# Designing an antibody Fv against sulfurtransferase TusA

The target was sulfurtransferase TusA from Burkholderiales.

Target sequence: MSASDATGGAGELPAHQHEVDATGLNCPLPILRAKKALAQMGSGDVLRVLTTDPNAVRDFQAFSRQTGNALLAQQSDDGRTAHFLRRR

Starting Fv, with each chain numbered sequentially: VH: EVQLVESGGGLVQPGGSLRLSCAASGFTIDFYRIHWVRQAPGKGLEWVASIIVLLNIPYYADSVKGRFTISADTSKNTAYLQMNSLRAEDTAVYYCAREDYDEDEYKYRGMDYWGQGTLVTVSS VL: DIQMTQSPSSLSASVGDRVTITCRASQDIGNNLAWYQQKPGKAPKLLIYSASYLQSGVPSRFSGSRSGTDFTLTISSLQPEDFATYYCQQVDSYTGKVTFGQGTKVEIK

Here is the predicted structure of the unmutated complex.
Amino acid sequence: MSASDATGGAGELPAHQHEVDATGLNCPLPILRAKKALAQMGSGDVLRVLTTDPNAVRDFQAFSRQTGNALLAQQSDDGRTAHFLRRR
Amino acid sequence: EVQLVESGGGLVQPGGSLRLSCAASGFTIDFYRIHWVRQAPGKGLEWVASIIVLLNIPYYADSVKGRFTISADTSKNTAYLQMNSLRAEDTAVYYCAREDYDEDEYKYRGMDYWGQGTLVTVSS
Amino acid sequence: DIQMTQSPSSLSASVGDRVTITCRASQDIGNNLAWYQQKPGKAPKLLIYSASYLQSGVPSRFSGSRSGTDFTLTISSLQPEDFATYYCQQVDSYTGKVTFGQGTKVEIK
């Protein structure tokens, strides 16, 4: 019903099986690093990507639309954002 | 061998339109930023537009925003510049160029390969 | 927007001379600067990337350096084939906008 369901807080974040640290990297490097990691994962697995680039929120949304890897959540805290992607 | 080849330039009246193509070979454009850079006769280089192809995210110089549209077709390995509402000051040689990324180390790599350019003349 | 002030606009030098060209950014751009050489009728050629790294295939007489927002291209011993116009170029990593300096024409006497 609500379009806001995917924006839950820290206690509602998806479980993840893999993680990539892309902090300190600027567009489009976090996306390239995530893409490399996703290619090595099984379908349905969830990748957590950490970023500090302000553009990363927009970039991962665009990436999800272009590739079909579902963007499950984005949570920002203290200049860092975690992005949760499900391998298609 | 990495190559970029521009085409589609020509003579056009003010207010007209042209579509430039940048055909790439020797690499796939999906993982690069593609730029259009122009040079008016006797003048310096002016950046026009770029696209992060993987994300389909375009950027424009203020002088062309709203009139020009950059796009890419990964199935044809080609970038495009649609130029509308052309003005005399748009007269230039238009280059396309590739910007590489250093995914293992944060470094700006610059525009390492350029096409030969295609001339656009906007004149009555 | 970030402005790049390139100087001088032109210079004349003899073969063997040491030549320096400068660009100043209007704000901190880190090392997000490249240098290009352009000969008449040709596309630009990348010389230096990330302020100080030499592009593959470029002669070692070319070098780049940074001090704060001031960037310098140096040709240690000018050769006849170095007659060209040189441009600096920055990218604003936040906005994605690109700016070239106005260019420096180097003439060989």

All structures here were computed models, and all binding outcomes were predictions drawn from them, not measurements.

Mutant 1. Heavy-chain leucine 54 was changed to phenylalanine, tyrosine 59 to valine and tyrosine 101 to lysine. In the starting design, the first template, Leu54 lay against target Lys35, Tyr59 hydrogen-bonded to target Arg58, and Tyr101 covered target Pro28, Leu29 and Leu32. The mutant was predicted to bind far worse and was dropped. Its placement was too uncertain to assign contacts, but valine cannot supply that hydrogen bond, and charged lysine probably suited the nonpolar patch poorly.

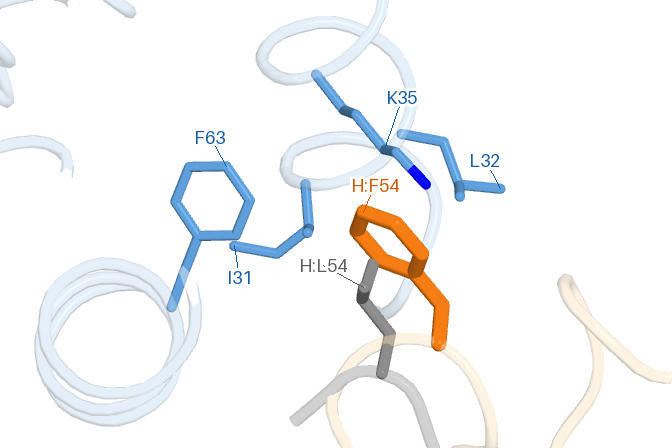
Heavy-chain leucine 54 to phenylalanine, with the old side chain gray, the new one orange, and target Ile31, Leu32, Lys35 and Phe63 blue. Each close-up shows one of several predicted models, with close polar atoms joined by dashes; the description keeps to bonds found in a majority of the models.

Mutant 2. The substitutions were heavy-chain leucine 54 to valine and leucine 55 to alanine, both in CDR-H2. Leu54 had touched target Lys35, and Leu55 target Ile31, Asp59 and Phe63. Predicted affinity decreased sharply, so the template stood. No reliable complex emerged; shortening two neighboring side chains may have removed too much hydrophobic surface.

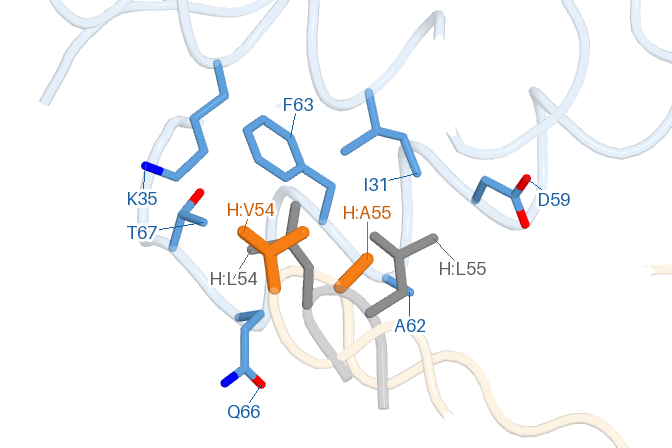
Heavy-chain leucine 54 to valine and leucine 55 to alanine, with target Ile31, Lys35, Asp59 and Phe63.

Mutant 3. Heavy-chain leucine 54 went to isoleucine, glutamate 103 to aspartate and arginine 109 to lysine. Leu54 had contacted target Lys35, Glu103 had made a backbone hydrogen bond to target Arg33, and Arg109 had no lasting contact. This mutant was predicted to bind better and became the template. Ile54 reached target Phe63 and Thr67 as well as Lys35, Asp103 only grazed target Lys36, and Lys109 remained unengaged. Light-chain Tyr94 lost contact with target Pro54. Isoleucine's branching plausibly fitted the target's helices better, though it was not tested alone.

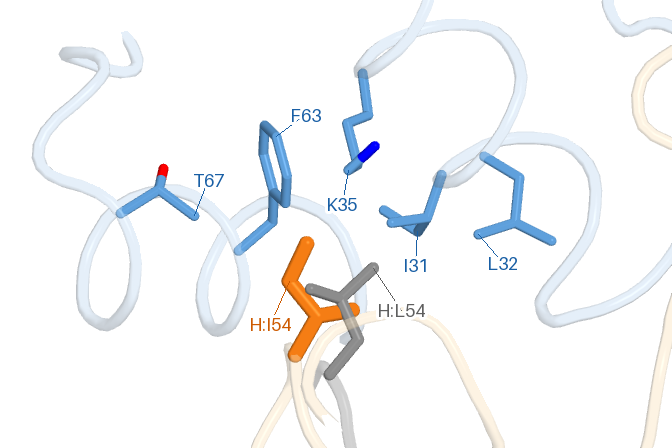
Heavy-chain leucine 54 to isoleucine, with target Lys35, Phe63 and Thr67.

Mutant 4. Heavy-chain phenylalanine 31, resting on target Lys35, was changed to threonine, and heavy-chain aspartate 104, salt-bridged to target Lys36, to glutamate. The modelled interface improved, and both substitutions were kept. Thr31 met target Leu32 and Lys35. Glu104 held no steady contact, but heavy-chain Asp103 took over the salt bridge. Light-chain Tyr94 regained target Pro54, while heavy-chain Ile54 lost target Thr67. The smaller threonine may have let CDR-H1 settle more closely.

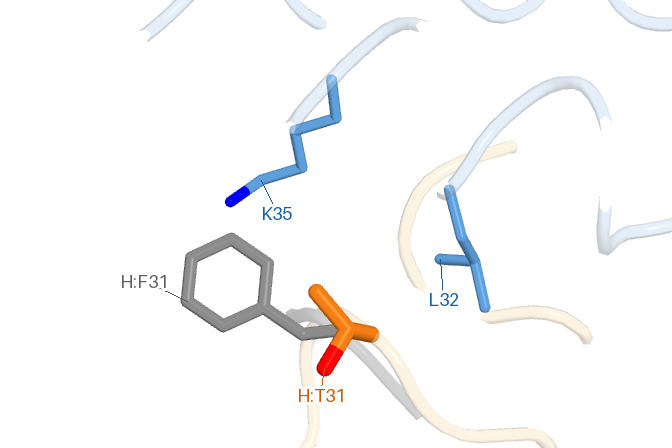
Heavy-chain phenylalanine 31 to threonine, with target Leu32 and Lys35.

Mutant 5. Heavy-chain tyrosine 106 to glycine was combined with light-chain tyrosine 94 to isoleucine and glycine 96 to glutamine. Tyr106 had leaned on target Leu25 and Arg33. Tyr94 had touched target Pro54 and made a backbone hydrogen bond to target Asn55, while Gly96 had no stable partner. Predicted affinity increased, making this the template. Gly106 only skimmed the target, Ile94 preserved both interactions, and Gln96 reached target Cys27. Heavy-chain Asp103 gained a backbone hydrogen bond to target Arg33. Glycine's flexibility may have let CDR-H3 adjust, although the light-chain changes could equally have contributed.

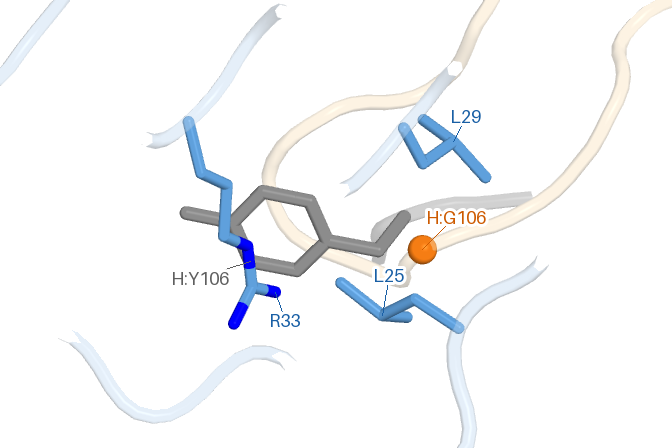
Heavy-chain tyrosine 106 to glycine, with target Leu25, Leu29 and Arg33.

Mutant 6. Heavy-chain isoleucine 54 and leucine 55 were each changed to serine, and lysine 107 to methionine. The first two had together covered target Ile31, Lys35, Asp59, Ala62 and Phe63; Lys107 had brushed target Leu29. By the model, this mutant was much less likely to bind, and it was set aside. It could not be placed reliably. Small, polar serines presumably could not replace the hydrophobic packing.

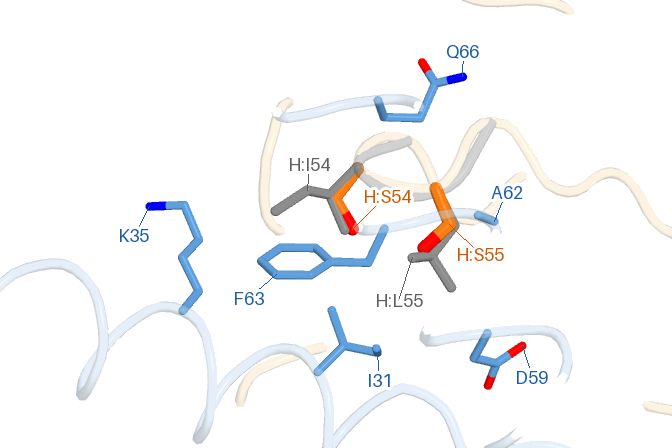
Heavy-chain isoleucine 54 and leucine 55 to serine, overlaid on the template's pose, with target Ile31, Lys35 and Phe63.

Mutant 7. Heavy-chain isoleucine 57 went to tyrosine, glycine 106 to valine and tyrosine 108 to aspartate. Ile57 had rested against target Arg58 and Ala62, Gly106 had grazed target Leu25, Leu29 and Arg33, and Tyr108 had hydrogen-bonded to the backbone of target Cys27. The modelled interface deteriorated greatly, and the template was retained. Tyr57 hydrogen-bonded to target Asp59, but Val106 and Asp108 were disengaged. The Fv shifted: heavy-chain Asp30 gained a salt bridge to target Lys35, while heavy-chain Leu55, Tyr101 and Asp103 each lost interactions. The new polar bonds apparently could not offset a loosened CDR-H3.

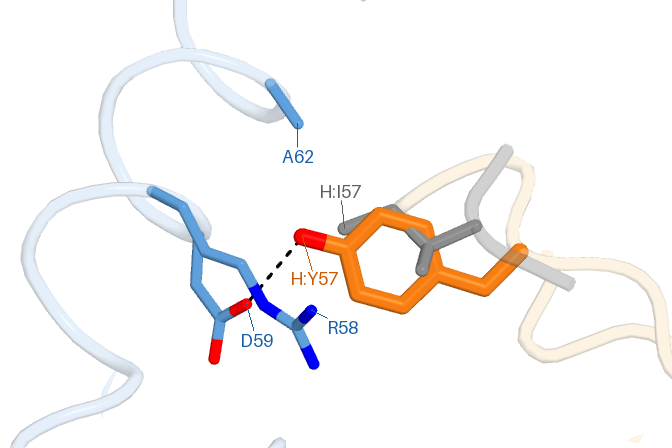
Heavy-chain isoleucine 57 to tyrosine, with target Arg58, Asp59 and Ala62.

Mutant 8. The heavy-chain substitutions were isoleucine 54 to valine, isoleucine 57 to serine and glycine 106 to proline. Ile54 had contacted target Lys35 and Phe63, Ile57 target Arg58 and Ala62, and Gly106 very little. Predicted affinity fell steeply, leaving the template unchanged. Val54 kept its partners and Pro106 met target Leu25, but Ser57 scarcely reached target Ala62. Lost packing at 57 or proline's rigidity could explain the fall.

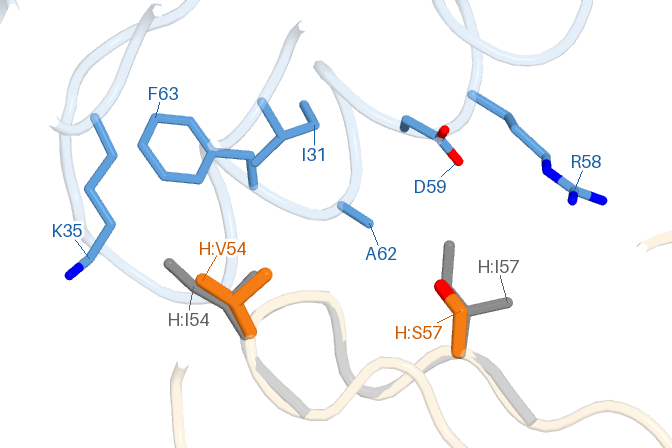
Heavy-chain isoleucine 54 to valine and isoleucine 57 to serine, with target Lys35, Arg58, Ala62 and Phe63.

Mutant 9. Heavy-chain isoleucine 52 was changed to asparagine, leucine 55 to phenylalanine and aspartate 103 to valine. Ile52 had sat on target Pro28, Leu55 among target Ile31, Asp59, Ala62 and Phe63, and Asp103 had bonded to target Arg33. The mutant was predicted to bind much worse and was discarded. The model gave no dependable arrangement. Asparagine may have been too polar for the proline ring, or phenylalanine too bulky for leucine's site.

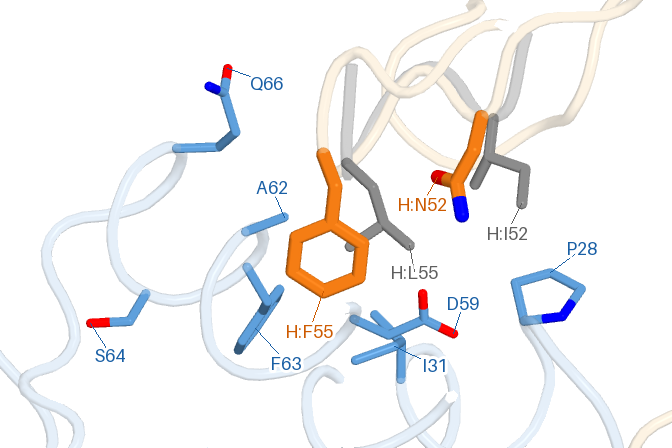
Heavy-chain isoleucine 52 to asparagine and leucine 55 to phenylalanine, overlaid on the template's pose, with target Pro28, Ile31 and Phe63.

Mutant 10. Heavy-chain arginine 33 to glutamate and leucine 55 to methionine accompanied light-chain isoleucine 94 to leucine. Arg33 had lightly touched target Cys27 and Pro28, Leu55 had occupied its site around target Ile31 and Phe63, and Ile94 had engaged target Pro54 and Asn55. Binding became far less likely, by the model, so none was kept. Leu94 preserved its interactions, but Glu33 had no steady partner, Met55 lost target Ala62 and Phe63, and heavy-chain Asn56 lost target Gln66. Poorer packing at 55 and the charge reversal at 33 were both plausible causes.

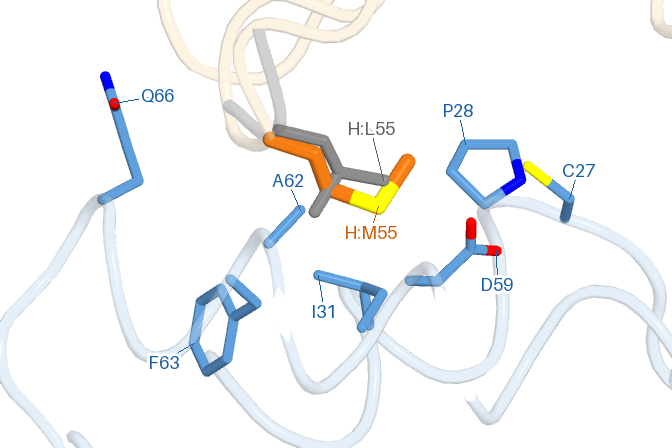
Heavy-chain leucine 55 to methionine, with target Ile31, Asp59, Ala62 and Phe63.

Mutant 11. Heavy-chain arginine 33 went to leucine and isoleucine 54 to tryptophan, with light-chain serine 93 to histidine. Arg33 had bordered target Cys27 and Pro28, Ile54 had met target Lys35 and Phe63, and Ser93 target Asn26. A large decrease in predicted affinity left the template in place. The new contacts could not be determined, but tryptophan may have been too large for isoleucine's space.

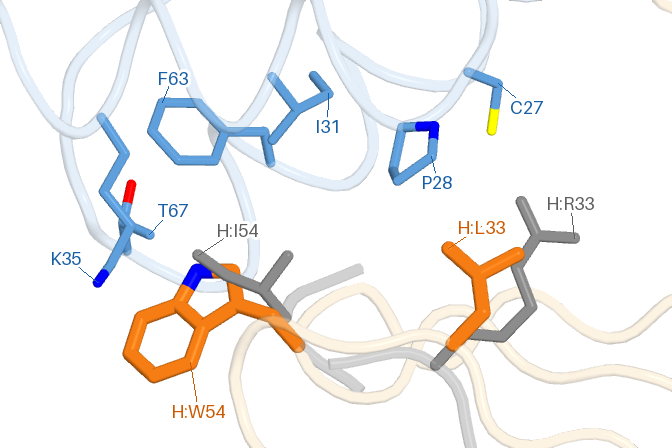
Heavy-chain arginine 33 to leucine and isoleucine 54 to tryptophan, with target Cys27, Pro28, Lys35 and Phe63.

Mutant 12. Heavy-chain arginine 33, beside target Cys27 and Pro28, was changed to tryptophan, and heavy-chain isoleucine 54, against target Lys35 and Phe63, back to leucine. The modelled interface deteriorated markedly, and neither was adopted. Trp33 made the same glancing contacts as arginine, whereas Leu54 touched the target only loosely and lost Phe63. Heavy-chain Thr31 and Asn56 lost target Lys35 and Gln66, respectively. This fitted a preference for isoleucine at 54, though replacing the arginine may also have mattered.

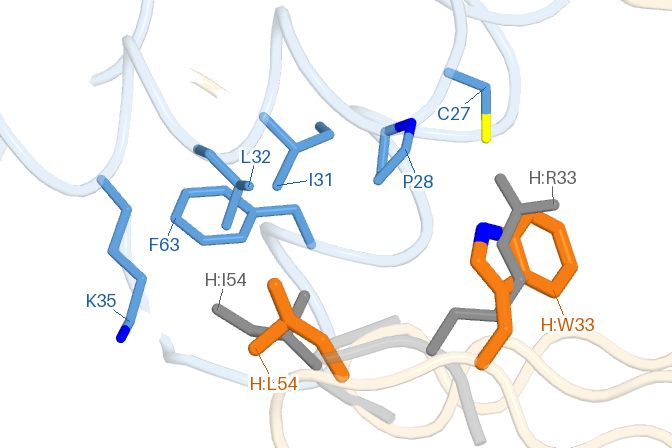
Heavy-chain arginine 33 to tryptophan and isoleucine 54 to leucine, with target Cys27, Pro28, Lys35 and Phe63.

Mutant 13. Heavy-chain leucine 55 went to lysine, asparagine 56 to valine and tyrosine 108 to phenylalanine. Leu55 had nestled by target Ile31 and Phe63, Asn56 had touched target Gln66, and Tyr108 had bonded to target Cys27. The model judged this mutant far less likely to bind, and the template stayed. No trustworthy pose was found. Lysine probably brought charge into a largely nonpolar site, despite nearby target Asp59, and phenylalanine lacked tyrosine's hydrogen-bonding hydroxyl.

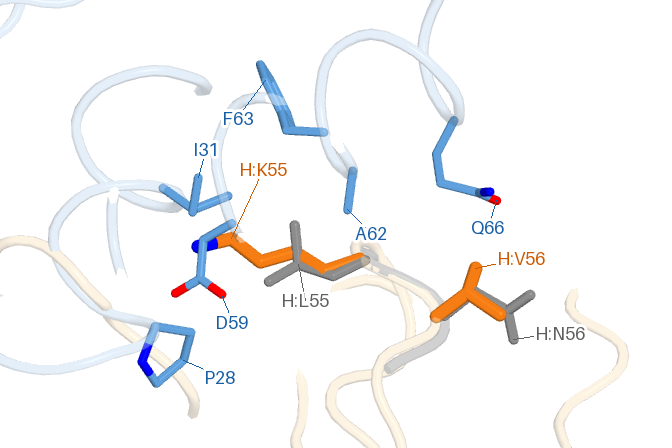
Heavy-chain leucine 55 to lysine and asparagine 56 to valine, overlaid on the template's pose, with target Ile31, Asp59, Phe63 and Gln66.

Mutant 14. The heavy-chain substitutions were leucine 55 to isoleucine, tyrosine 59 to tryptophan and glycine 106 to glutamate. Leu55 had contacted target Ile31, Asp59, Ala62 and Phe63, Tyr59 had hydrogen-bonded to target Arg58, and Gly106 had lain near target Arg33. Predicted to bind far worse, the mutant was not carried forward. Ile55 kept the same partners and Glu106 gained a salt bridge to target Arg33, but Trp59 lost the hydrogen bond. That loss or reduced loop flexibility may have contributed; the contacts did not fully explain so large a drop.

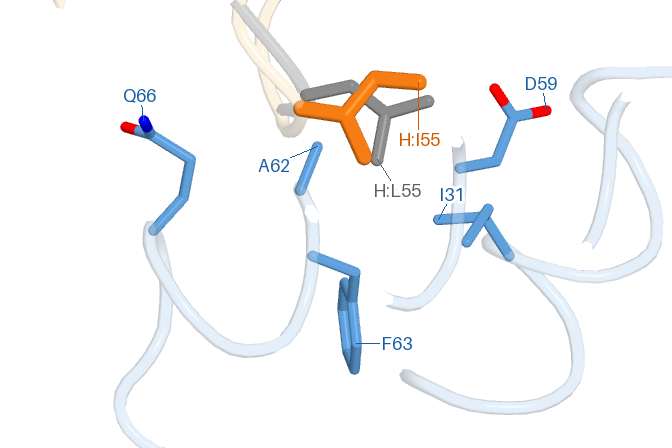
Heavy-chain leucine 55 to isoleucine, with target Ile31, Asp59, Ala62 and Phe63.

Mutant 15. Heavy-chain isoleucine 29 to leucine and tyrosine 108 to asparagine came with light-chain lysine 97 to arginine. Only Tyr108 had steadily engaged the target, at the backbone of Cys27. Predicted affinity was about the same, and the template was retained. Asn108 preserved the hydrogen bond, Leu29 and Arg97 stayed unengaged, and heavy-chain Asp103 gained a salt bridge to target Arg33. Hydrogen bonding therefore seemed more important at 108 than an aromatic ring.

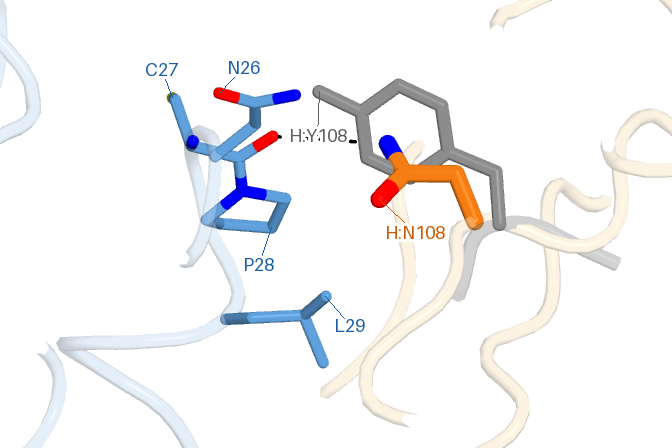
Heavy-chain tyrosine 108 to asparagine, with target Asn26, Cys27, Pro28 and Leu29.

The best design overall was mutant 5, which carried the substitutions of mutants 3, 4 and 5. It was predicted to bind far better than the starting Fv, with a confidently modelled interface.

Final sequence: VH: EVQLVESGGGLVQPGGSLRLSCAASGFTIDTYRIHWVRQAPGKGLEWVASIIVILNIPYYADSVKGRFTISADTSKNTAYLQMNSLRAEDTAVYYCAREDYDDEEGKYKGMDYWGQGTLVTVSS VL: DIQMTQSPSSLSASVGDRVTITCRASQDIGNNLAWYQQKPGKAPKLLIYSASYLQSGVPSRFSGSRSGTDFTLTISSLQPEDFATYYCQQVDSITQKVTFGQGTKVEIK

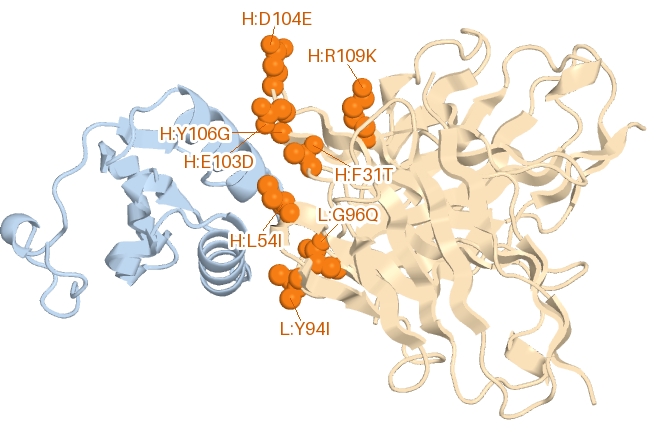
The final complex, with the target pale blue, the binder pale orange, and side chains that differ from the start as orange spheres.

Because substitutions always came in groups, the preferences at single positions remained inferences. The predictions favored an aliphatic CDR-H2: heavy-chain Ile52 on target Pro28, and heavy-chain Ile54, Leu55 and Ile57 against the target helices bearing Ile31, Lys35, Ala62 and Phe63. Around this core, they favored heavy-chain Tyr101 over target Pro28, Leu29 and Leu32, compact heavy-chain Thr31 by target Lys35, and heavy-chain Asn56 by target Gln66. Hydrogen bonds came from heavy-chain Tyr59, Asp103 and tyrosine or asparagine at 108, to target Arg58, Arg33 and Cys27, respectively. Light-chain Ser93, Ile94 and Gln96 covered the target's loops at Asn26, Cys27, Pro54 and Asn55.

The predictions disfavored mutants that put small, polar or aromatic side chains into the aliphatic core, and even those with conservative replacements of heavy-chain Ile54 or Leu55. They also disfavored every mutant that replaced heavy-chain Tyr59, Arg33 or Gly106, although the last two hardly touched the target. Overall, they favored preserving a close hydrophobic fit and the existing hydrogen bonds over adding salt bridges.